The target was an Ada family regulatory protein from Lactobacillales, and the binder was a 66-residue minibinder. The target chain, which may be one domain of the full protein, is MQQLFQPKFFTQSFDKQTPHMIYISKVDKKDRNHPRTLHSHSEIVKLILITGGQGNIFIDEEQVPVQKGDLVVYNSGVIHEEFFRNEAVSLYCIGLRGINEKGLQAGELVPEQSSPVFKTGELFPSIVNLFETCYFILEQRKSNYAMIVQQLFETLLILIKTNILLPGNDKSENSEKLAIVQNIKLYMDKNYTEEFKIKNLENNKQWQINPFYFAHKFKDIYGYSPIEYLQRRRIGEAQTLLITTNLSVTEIANSVDFNSSAYFSTIFKKIVSLSPKEYRKQYVKH

The starting design, which served as the first template, is MSIREKIKQIAQELLYLIEELQEMANNIDDDDDDPNNEDVKEIMAIIEIISILSDILDILYDLVQQ

Predicted complex (target, then binder):
């Protein structure tokens, strides 16, 4: 591990409430098998970007899996250990001070109850470039390097705070299950003409969600059961077809995945308070 | 198995029953473009049953919440 420090005269110029970088470290895949037992530091927050491989981090008596593209945040005072069993991992680590986020305690960049692991997603190339540039400039120590590194770090910090360190972007179990519910809802919105059975979620490897949890959480978020939601999505499309086309009620029912025109008309009337024929007559003027 | 887990199991079975009843109602119309009143009455009865079961499912959700 190669650790590069900002000069002490530079870091000493910052007050307790101004975020500033203390050091940046680089760990290559070649550096494995050198466990570093780090004691918590009461004032240092750590940002760890996983740039290659996969492994586990140790947080609060648990090992948490990490992989390329993950950003790990250790609030100040968190007991942690950087070791990677079974896999070579490459990473950058920034140690920083001066974190005083609104609504959190001093030295807390993320809420204590959240997972410390976040996905960088589409921003990974930009974030890795900022880490790499900070490391390179600090390694070269050319004119104004300390100020340049600090400005790059401030840009990096703003970028991750506004785009990555968000509620629901952490890799906690609850955040992942919530994202799956939202993805299934988006699937239902797009694919409303296709068969959808909640029963099939039990064995679906793509989503890996319990049908009871899905149905319960879906209703909490969207106000309808998944079945009722899909019916309403289909009936809304049917309303459009009734006023913009000359298709028969039977043709419209089939186009929105109803097998029975009698069933379709009954559901339509329950939701819209008019039959399909009455709706077309009232909203299509000749 | 805890009572909470048994209630979750019952709620899941109820969810599947509602889905099955919906499929049954959707298959009553046998290709006749002029459905009779008996088919509509049967569909409406199934929808009424689904409504009652959905209300029970909501109670079960409340029981397992917290």
């Amino acid at each position: 591990m190669q650790q590069l420090f900002q000069p002490k005269f530079f870091t000493q110029s910052f007050d307790k409430q101004t975020p500033h970088m203390i050091y940046i470290s680089k760990v290559d895949k070649k550096d494995r098998n050198h466990p570093r037992t780090l004691h918590s530091h009461s004032e240092i927050v750590k940002l760890i970007l996983i740039t290659g491989g996969q492994g586990n981090i140790f947080i609060d008596e648990e090992q948490v899996p990490v992989q390329k593209g993950d950003l790990v945040v250790y609030n100040s005072g968190v007991i942690h250990e950087e070791f990677f069993r079974n896999e070579a991992v490459s990473l950058y680590c920034i140690g920083l001070r001066g974190i005083n986020e609104k609504g959190l305690q001093a030295g807390e960049l993320v809420p204590e109850q959240s997972s410390p692991v976040f996905k960088t997603g589409e921003l990974f190339p930009s974030i890795v470039n900022l880490f790499e540039t900070c490391y390179f400039i600090l390694e070269q120590r050319k004119s104004n390097y300390a100020m340049i590194v600090q400005q790059l770090f401030e840009t990096l910090l703003i970028l991750i705070k506004t785009n990555i360190l968000l509620p629901g972007n952490d890799k906690s179990e609850n955040s992942e299950k919530l994202a799956i519910v939202q993805n299934i809802k988006l699937y239902m919105d797009k694919n409303y003409t296709e068969e959808f059975k909640i029963k099939n979620l039990e064995n679906n490897k793509q989503w890996q969600i319990n049908p009871f949890y899905f149905a319960h959480k879906f209703k909490d978020i969207y106000g309808y059961s998944p079945i009722e939601y899909l019916q309403r999505r289909r009936i809304g499309e049917a309303q459009t077809l009734l006023i913009t086309t000359n298709l028969s009620v039977t043709e419209i029912a089939n186009s929105v995945d109803f097998n029975s025109s009698a069933y379709f008309s009954t559901i339509f009337k329950k939701i819209v308070s008019l039959s399909p024929k009455e709706y077309r007559k009232q909203y299509v003027k000749h | 198995m805890s009572i909470r887990e048994k209630i979750k199991q019952i709620a899941q079975e109820l969810l599947y029953l509602i889905e099955e009843l919906q499929e049954m109602a959707n298959n009553i119309d046998d290709d006749d473009d002029d459905p009779n009143n008996e088919d509509v009455k049967e569909i409406m009865a199934i929808i009424e049953i689904i409504s009652i079961l959905s209300d029970i499912l909501d109670i079960l959700y409340d029981l397992v919440q917290q």

This design was modelled as two helices joined by an acidic loop. On the first helix, the binder's Leu15 rested against target residues Ile198, Pro211 and Ala215, while Tyr16 lay over target Lys199 and Pro211. Glu19 and Glu23 faced a basic stretch of the target around Lys197 and Lys199. At the end of that helix, Asn26 bonded to the target loop at Asn259 and Ser260. On the second helix, Ile43 and Ile47 covered target residues Tyr263 and Thr266, Asp58 formed a salt bridge with target Lys219, and Tyr61 sat against target Phe212 and His216. Structures and outcomes alike were computed, not measured: every effect reported here rests on how a structure prediction model rated the interface.

The first candidate carried the substitutions I18M, N26H and D58E. Predicted binding was much weaker than for the template, which was kept. At the end of helix 1, Asn26 had used its side chain to bond to the backbone of target Asn259 and Ser260, with a further backbone-to-backbone bond to Ser260. His26 kept only the bond to Asn259, though it gained contact with target Phe258. Glu58 preserved the salt bridge to target Lys219, and residue 18 had little contact to lose. The bulkier histidine ring may have suited this tight loop poorly, but the three substitutions were not separated.

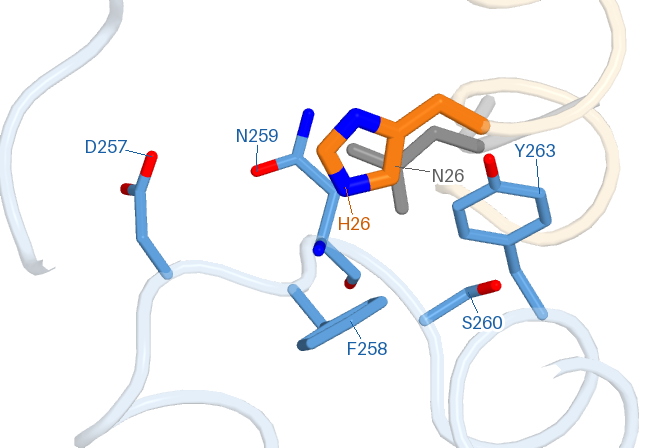
Close-up of N26H, with the old side chain in gray, the new one in orange and target residues Asp257, Phe258, Asn259, Ser260 and Tyr263 in blue. Dashes in these pictures mark polar contacts in a single prediction; only those that persist from model to model count as bonds in the text.

The next candidate combined N27H, D29S and Y61L, and its predicted binding was reduced relative to the unchanged template. Leu61, on helix 2, still lay against target Phe212 and His216, as the tyrosine had. In the loop, Ser29 gave up Asp29's contact with target Ala262, while position 27 touched the target only lightly before and after. The salt bridge between the binder's Glu23 and target Lys197 also disappeared, and losing that charge pairing may have contributed.

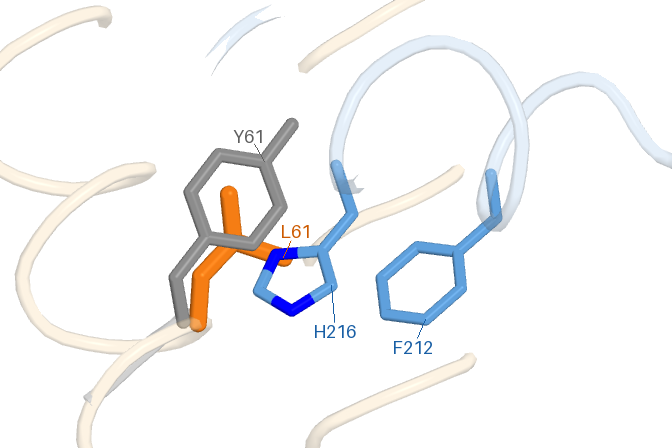
Close-up of Y61L, with the old binder laid onto the new pose and target residues Phe212 and His216 shown.

A11S, Q22S, E23A and I47L were then tried together. The set was computed to be strongly unfavorable, so the template stood. In the template, Ala11 touched target Phe212, Gln22 touched target Ile227, Glu23 paired with target Lys197, and Ile47 covered target residues Tyr263, Thr266, Ile267 and Lys270. The model placed this variant too uncertainly for its new contacts to be read. Alanine cannot replace glutamate's charge, which is one plausible part of the loss, but the blame cannot be divided among the four.

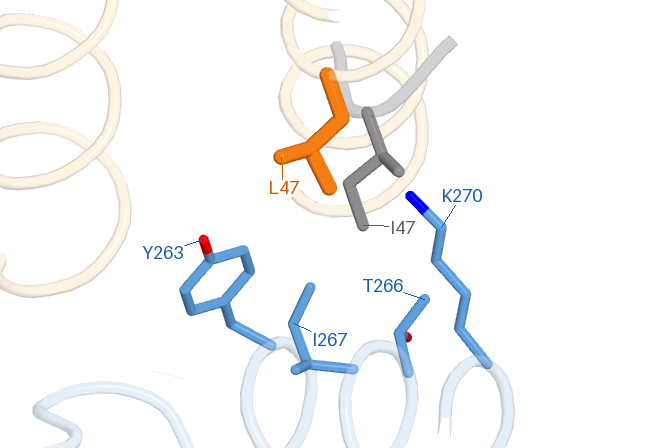
Close-up of I47L, with the variant laid onto the earlier design's pose and target residues Tyr263, Thr266, Ile267 and Lys270 shown.

Another candidate brought Y16F, I47V and D55E. Predicted binding was essentially unchanged, and the template was not replaced. Phe16 kept Tyr16's place over target Lys199 and Pro211, while residue 55 made no steady contact in either form. Val47 held on to target Tyr263 and Ile267 but let go of Thr266 and Lys270, as might be expected of a smaller side chain. Together, the substitutions appeared to be tolerated.

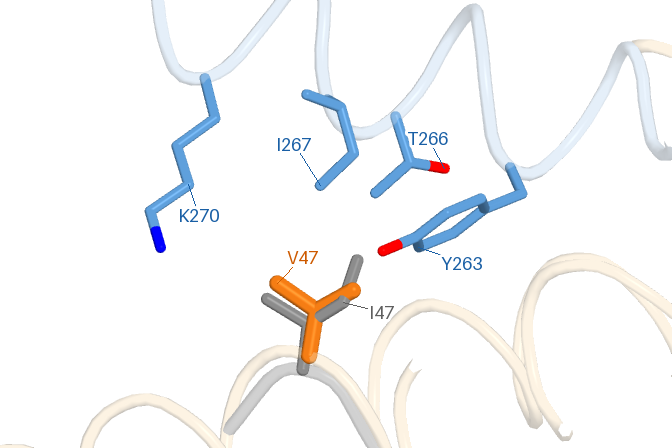
Close-up of I47V, with target residues Tyr263, Thr266, Ile267 and Lys270 shown.

L15I, Q22V, I47L and Y61K followed as a group, and were expected to reduce affinity; the template remained in place. Ile15 exchanged target Pro211 for Phe212 while staying on Ile198 and Ala215. Val22 kept its contact with target Ile227, and Lys61 still reached target Phe212 and His216. The clearest loss was at Leu47, which touched only target Ile267 where isoleucine had covered four residues. The differently branched leucine may have fitted that surface less well, although Y61K also replaced an aromatic ring with a charged chain.

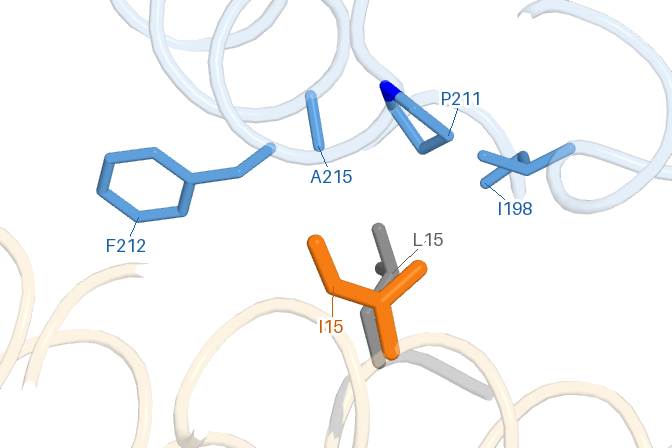
Close-up of L15I, with target residues Ile198, Pro211, Phe212 and Ala215 shown.

The following candidate joined L15I with N26D and Q65D. Predicted binding was improved, and all three substitutions were carried into a new template. Asp26 kept the side-chain bonds to the backbone of target Asn259 and Ser260, as well as the backbone-to-backbone bond, and added contact with target Phe258. At the end of helix 2, Asp65 gained a hydrogen bond to target His216, which Gln65 had only grazed. Ile15 kept target Ile198 and Ala215 but gave up Pro211, which the binder's Gln12 now touched. Aspartate's small, polar side chain plausibly suited both positions, though no variant isolated either change.

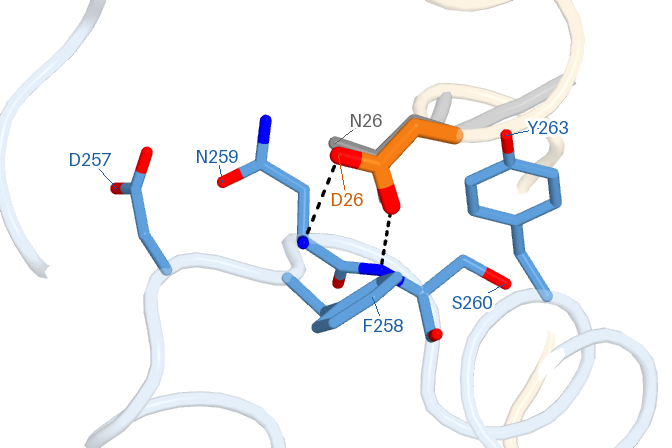
Close-up of N26D, with target residues Asp257, Phe258, Asn259, Ser260 and Tyr263 shown.

On this template, D26H, D30G and D58P were introduced. The combination was computed to be far less favorable, so the template was retained. His26 bonded to the backbone of target Asp257 and Asn259 but lost both kinds of bond to Ser260. Gly30 had a backbone-to-backbone bond with target Ala262 in place of Asp30's packing. Pro58 made no steady contact, ending the salt bridge to target Lys219. Proline is also a poor fit within a helix, so it may have cost the binder more than that one contact.

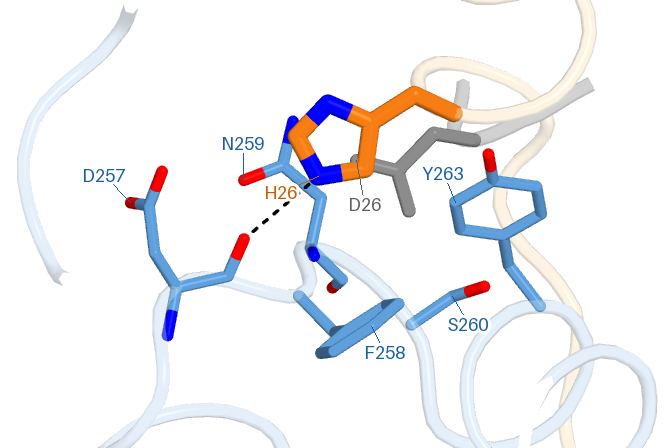
Close-up of D26H, with target residues Asp257, Phe258, Asn259, Ser260 and Tyr263 shown.

A11Y, A25L and I43L placed larger or differently shaped side chains on the two helices. Predicted binding was greatly reduced, and the template did not change. Ala11 had touched target Phe212, Ala25 had touched target Tyr263, and Ile43 had covered target residues Ala262, Tyr263 and Thr266. No dependable contacts could be read for the variant. The added bulk at the two alanines may have crowded the interface, but that remains a guess.

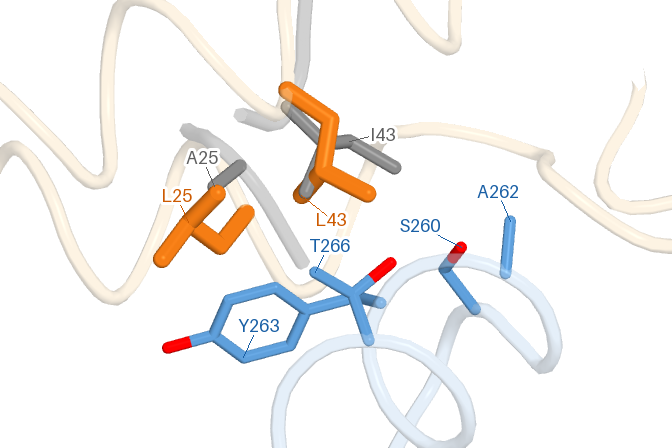
Close-up of I43L and A25L, with the variant laid onto the earlier design's pose and target residues Ser260, Ala262, Tyr263 and Thr266 shown.

Y16F and D55E returned, this time with Q22P. Predicted binding was much weaker, leaving the template as it was. Phe16 stayed on target Lys199 but lost Pro211, and Glu55 again touched nothing. Pro22 had only slight contact with target Tyr263, where Gln22 had also brushed Ile227 and Gln231. Because Y16F and D55E had been tolerated earlier, albeit in another background, a helix-disrupting effect of proline was the likelier problem.

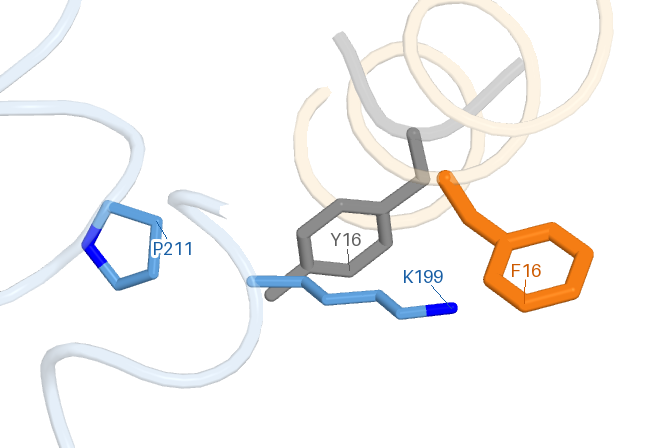
Close-up of Y16F, with target residues Lys199 and Pro211 shown.

Y16F then came with Q22T, D30S and D32S. This set was expected to enhance affinity, and all four substitutions entered the new template. Phe16 kept both target Lys199 and Pro211, and Thr22 reproduced glutamine's light contacts. In the loop, the backbone of Ser30 bonded to target Ser261 and to the backbone of Ala262, where Asp30 had only packed against Ala262. Ser32 came lightly into contact with Ala262, and the binder's Gln12 gained a bond to the backbone of target Phe212. Small, uncharged serines may have let the loop settle closer, but the gain belongs to the group.

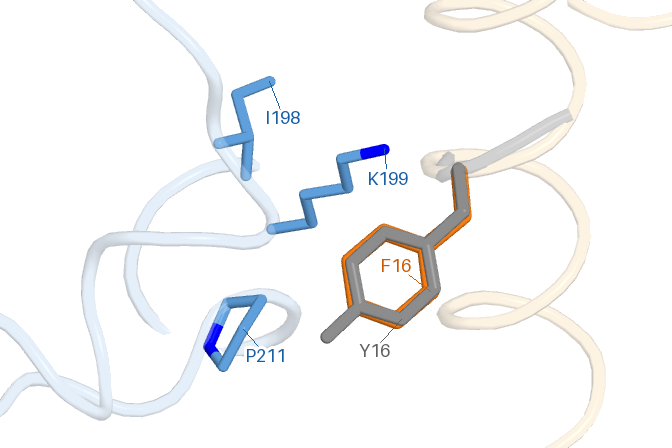
Close-up of Y16F, with target residues Ile198, Lys199 and Pro211 shown.

Q12V, E23W and S30Y were tested next, and proved computationally unfavorable against the template, which was kept. Gln12 had bonded to target Asn210 and to the backbone of Phe212; Val12 could only pack against target Pro211 and Phe212. Trp23 lost the salt bridge to target Lys197 and found no steady contact. Tyr30 rested on target Ala262, but the loop's backbone bonds to Ser261 and Ala262 were gone. Valine and tryptophan could not replace the lost polar and charged interactions, a reasonable partial explanation.

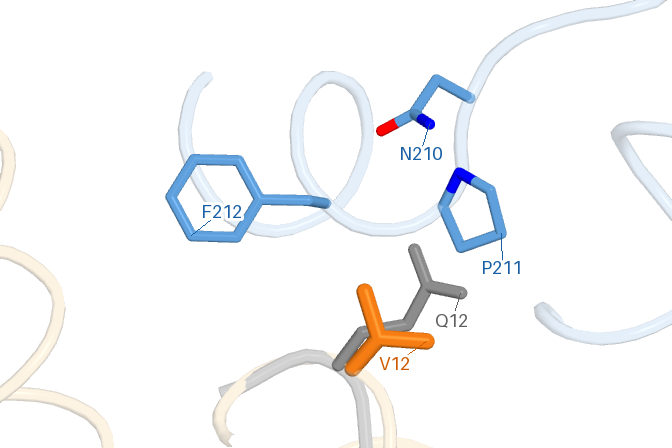
Close-up of Q12V, with target residues Asn210, Pro211 and Phe212 shown.

The candidate with F16Y, T22E, D26N and D65L gave weaker predicted binding, and the template held. Tyr16 covered the same target residues as Phe16, while Glu22 gained a hydrogen bond to target Tyr263. Asn26 kept its bonds to target Asn259 and Ser260 but no longer touched Phe258. Leu65 exchanged the bond to target His216 for packing on Phe212 and His216. Loss of polarity at position 65 may have mattered; the contacts do not show which substitution was responsible.

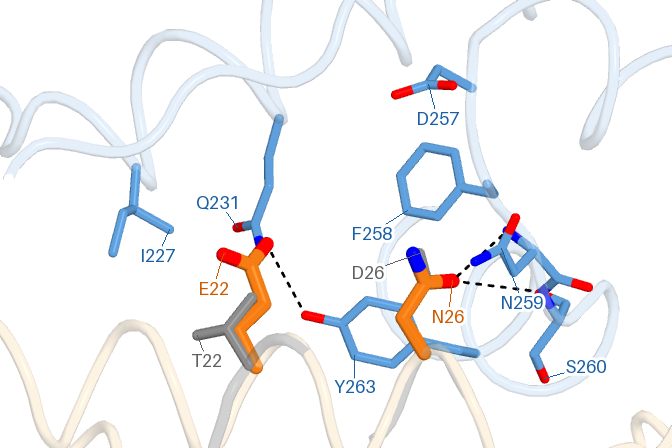
Close-up of D26N and T22E, with the old binder laid onto the new pose and target residues Ile227, Gln231, Asp257, Phe258, Asn259, Ser260 and Tyr263 shown.

K8D, I18M, D58Y and Y61W came together next. Predicted binding fell sharply, and the template was left alone. Asp8 still touched target Phe212, and Met18 still grazed Ile227. Trp61 reached target Ala215 and Lys219 in addition to Phe212 and His216. Tyr58, however, only packed against target Lys219 where Asp58 had formed a salt bridge. An uncharged tyrosine cannot restore that pairing, which may explain part of the loss despite tryptophan's wider contact.

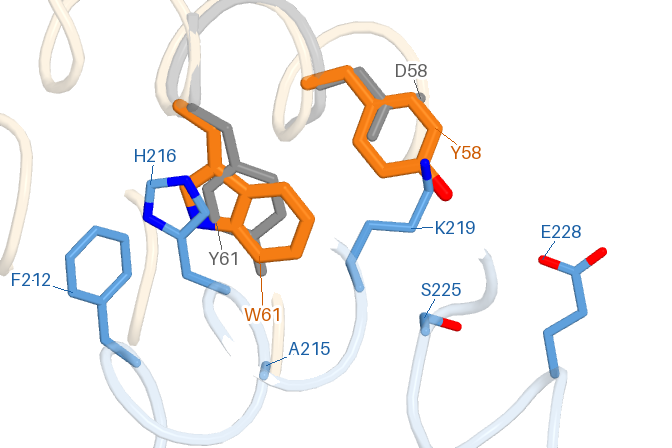
Close-up of Y61W and D58Y, with target residues Phe212, Ala215, His216, Lys219, Ser225 and Glu228 shown.

With F16K, I43V, M44K and D65S, the computed result was again strongly unfavorable, and the template persisted. Lys16 lost the aromatic residue's contacts with target Lys199 and Pro211. Val43 kept target Tyr263 but dropped Ala262 and Thr266. Position 44 remained peripheral, and Ser65 preserved the bond to target His216. Placing a positive charge near target Lys199 was probably unhelpful, though the smaller valine may also have contributed.

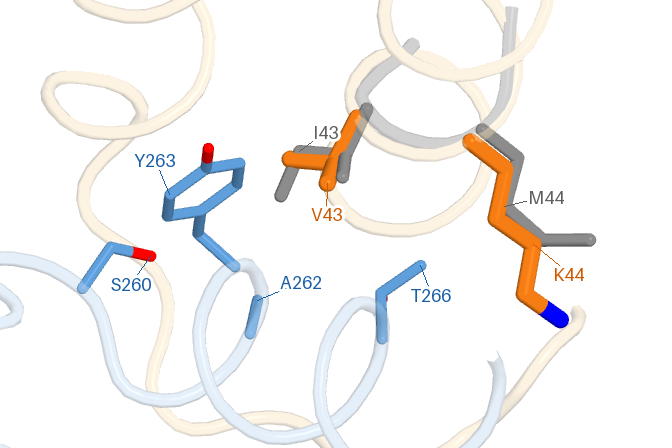
Close-up of I43V and M44K, with target residues Ser260, Ala262, Tyr263 and Thr266 shown.

K8F, I28T, D33E and D58E were assembled in another candidate, which was expected to reduce affinity; the template was unchanged. Phe8 stayed on target Phe212, the backbone of Thr28 kept its bond to target Ser260, and Glu58 retained the salt bridge to Lys219. Glu33 even gained a hydrogen bond to target Ser265. Elsewhere, the binder lost the bonds from Gln12 to the backbone of target Phe212 and from Asn27 to target Asn259. Those losses may have outweighed the gain, but the contacts do not identify a cause.

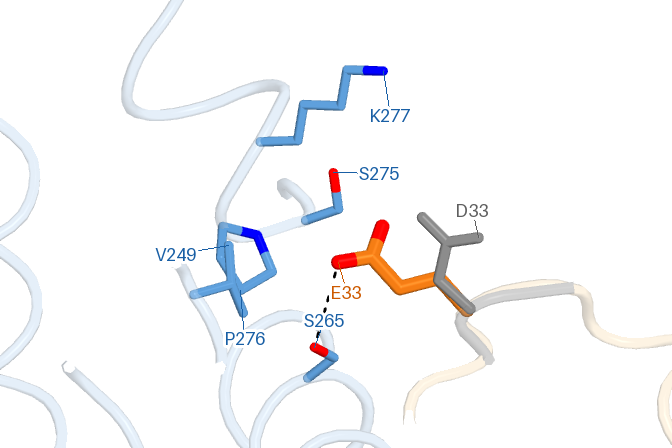
Close-up of D33E, with target residues Val249, Ser265, Ser275, Pro276 and Lys277 shown.

N27Q, I28F, S30M and Y61W made up the next set. Predicted binding was far weaker than the template's, so none was adopted. Gln27 lost the bond to target Asn259, although Asp26 gained one there. Phe28 kept its backbone bond to target Ser260, but Met30 lost the loop's bonds to Ser261 and Ala262 and lay against Asn259 instead. Trp61 again spread onto target Ala215 and Lys219. Methionine's bulk may have disturbed the loop, and the broader tryptophan contact did not compensate.

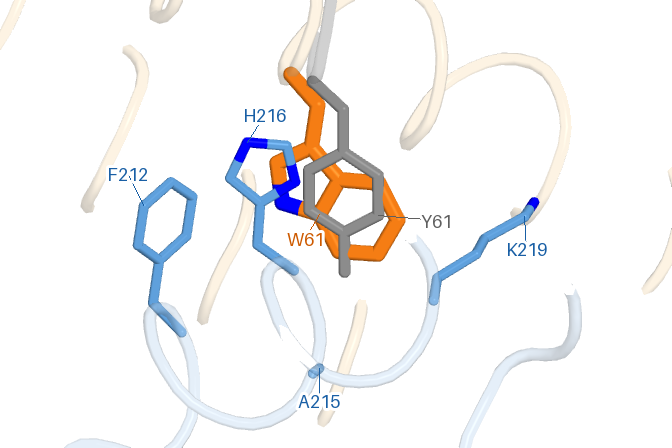
Close-up of Y61W, with target residues Phe212, Ala215, His216 and Lys219 shown.

E19K, I28D, D31V and Y61W were also combined, and predicted binding was drastically reduced; the template stayed. Glu19 had touched target residues Lys197, Ile198 and Ile227, with side-chain bonds to the backbone of Ile198 and Lys199. The backbone of Ile28 had bonded to target Ser260, and Tyr61 had covered target Phe212 and His216. The variant's own contacts could not be placed reliably. Reversing the charge at position 19 beside target lysines was a likely source of repulsion, though not an isolated one.

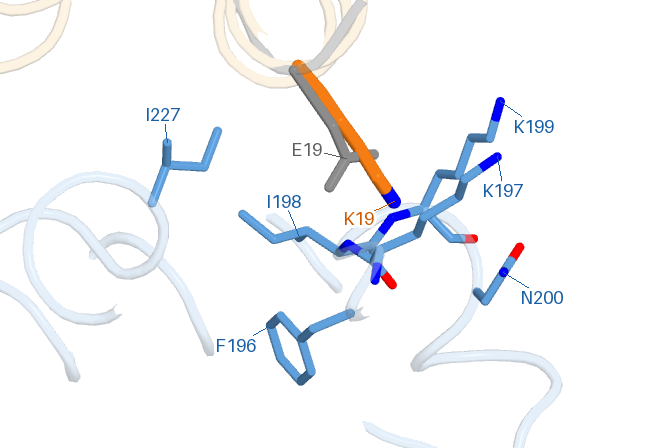
Close-up of E19K, with the variant laid onto the earlier design's pose and target residues Phe196, Lys197, Ile198, Lys199, Asn200 and Ile227 shown.

The overall best was therefore the template formed by Y16F, Q22T, D30S and D32S on top of L15I, N26D and Q65D. Its predicted binding was much stronger than the starting design's, and its interface was modelled with confidence. The sequence is MSIREKIKQIAQELIFLIEELTEMADNIDSDSDDPNNEDVKEIMAIIEIISILSDILDILYDLVDQ

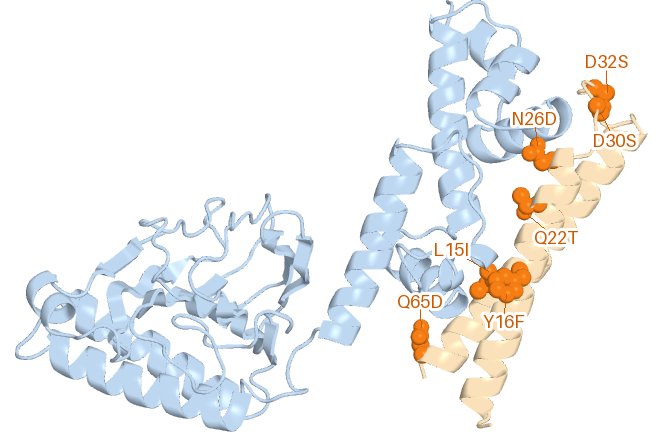
The whole final complex, with the target in pale blue, the binder in pale orange and the side chains that differ from the start as orange spheres.

For the next binder, the predictions favored an acidic first helix against the target's Lys197 and Lys199. Glu19 and Glu23 suited that region; lysine at 19 and alanine or tryptophan at 23 appeared only in losing sets. Position 16 wanted an aromatic side chain, with phenylalanine and tyrosine both usable and lysine best avoided. Gln12 was worth keeping for its polar contacts. Isoleucine at 15 occurred in both losing and improved sets, so its own value was unsettled.

At the target's 257–260 loop, a small hydrogen-bonding residue at position 26 was favored. Aspartate accompanied an improvement, whereas both sets with histidine lost heavily. Serine at 30 accompanied the other improvement and close backbone bonding; tyrosine and methionine there lost those bonds.

On the second helix, isoleucine at 43 and 47 remained the safest choice against target Tyr263 and Thr266. Valine at 47 was tolerated once, while leucine at either position appeared only in losing sets. Asp58 was the sound choice opposite target Lys219, since even glutamate, which kept the salt bridge, never accompanied a gain. Tyr61 was preferred over leucine, lysine or tryptophan, and Asp65 offered a useful polar contact to target His216. Proline within either helix was best avoided. Because substitutions were tested in groups, these remain preferences to test singly, not settled rules.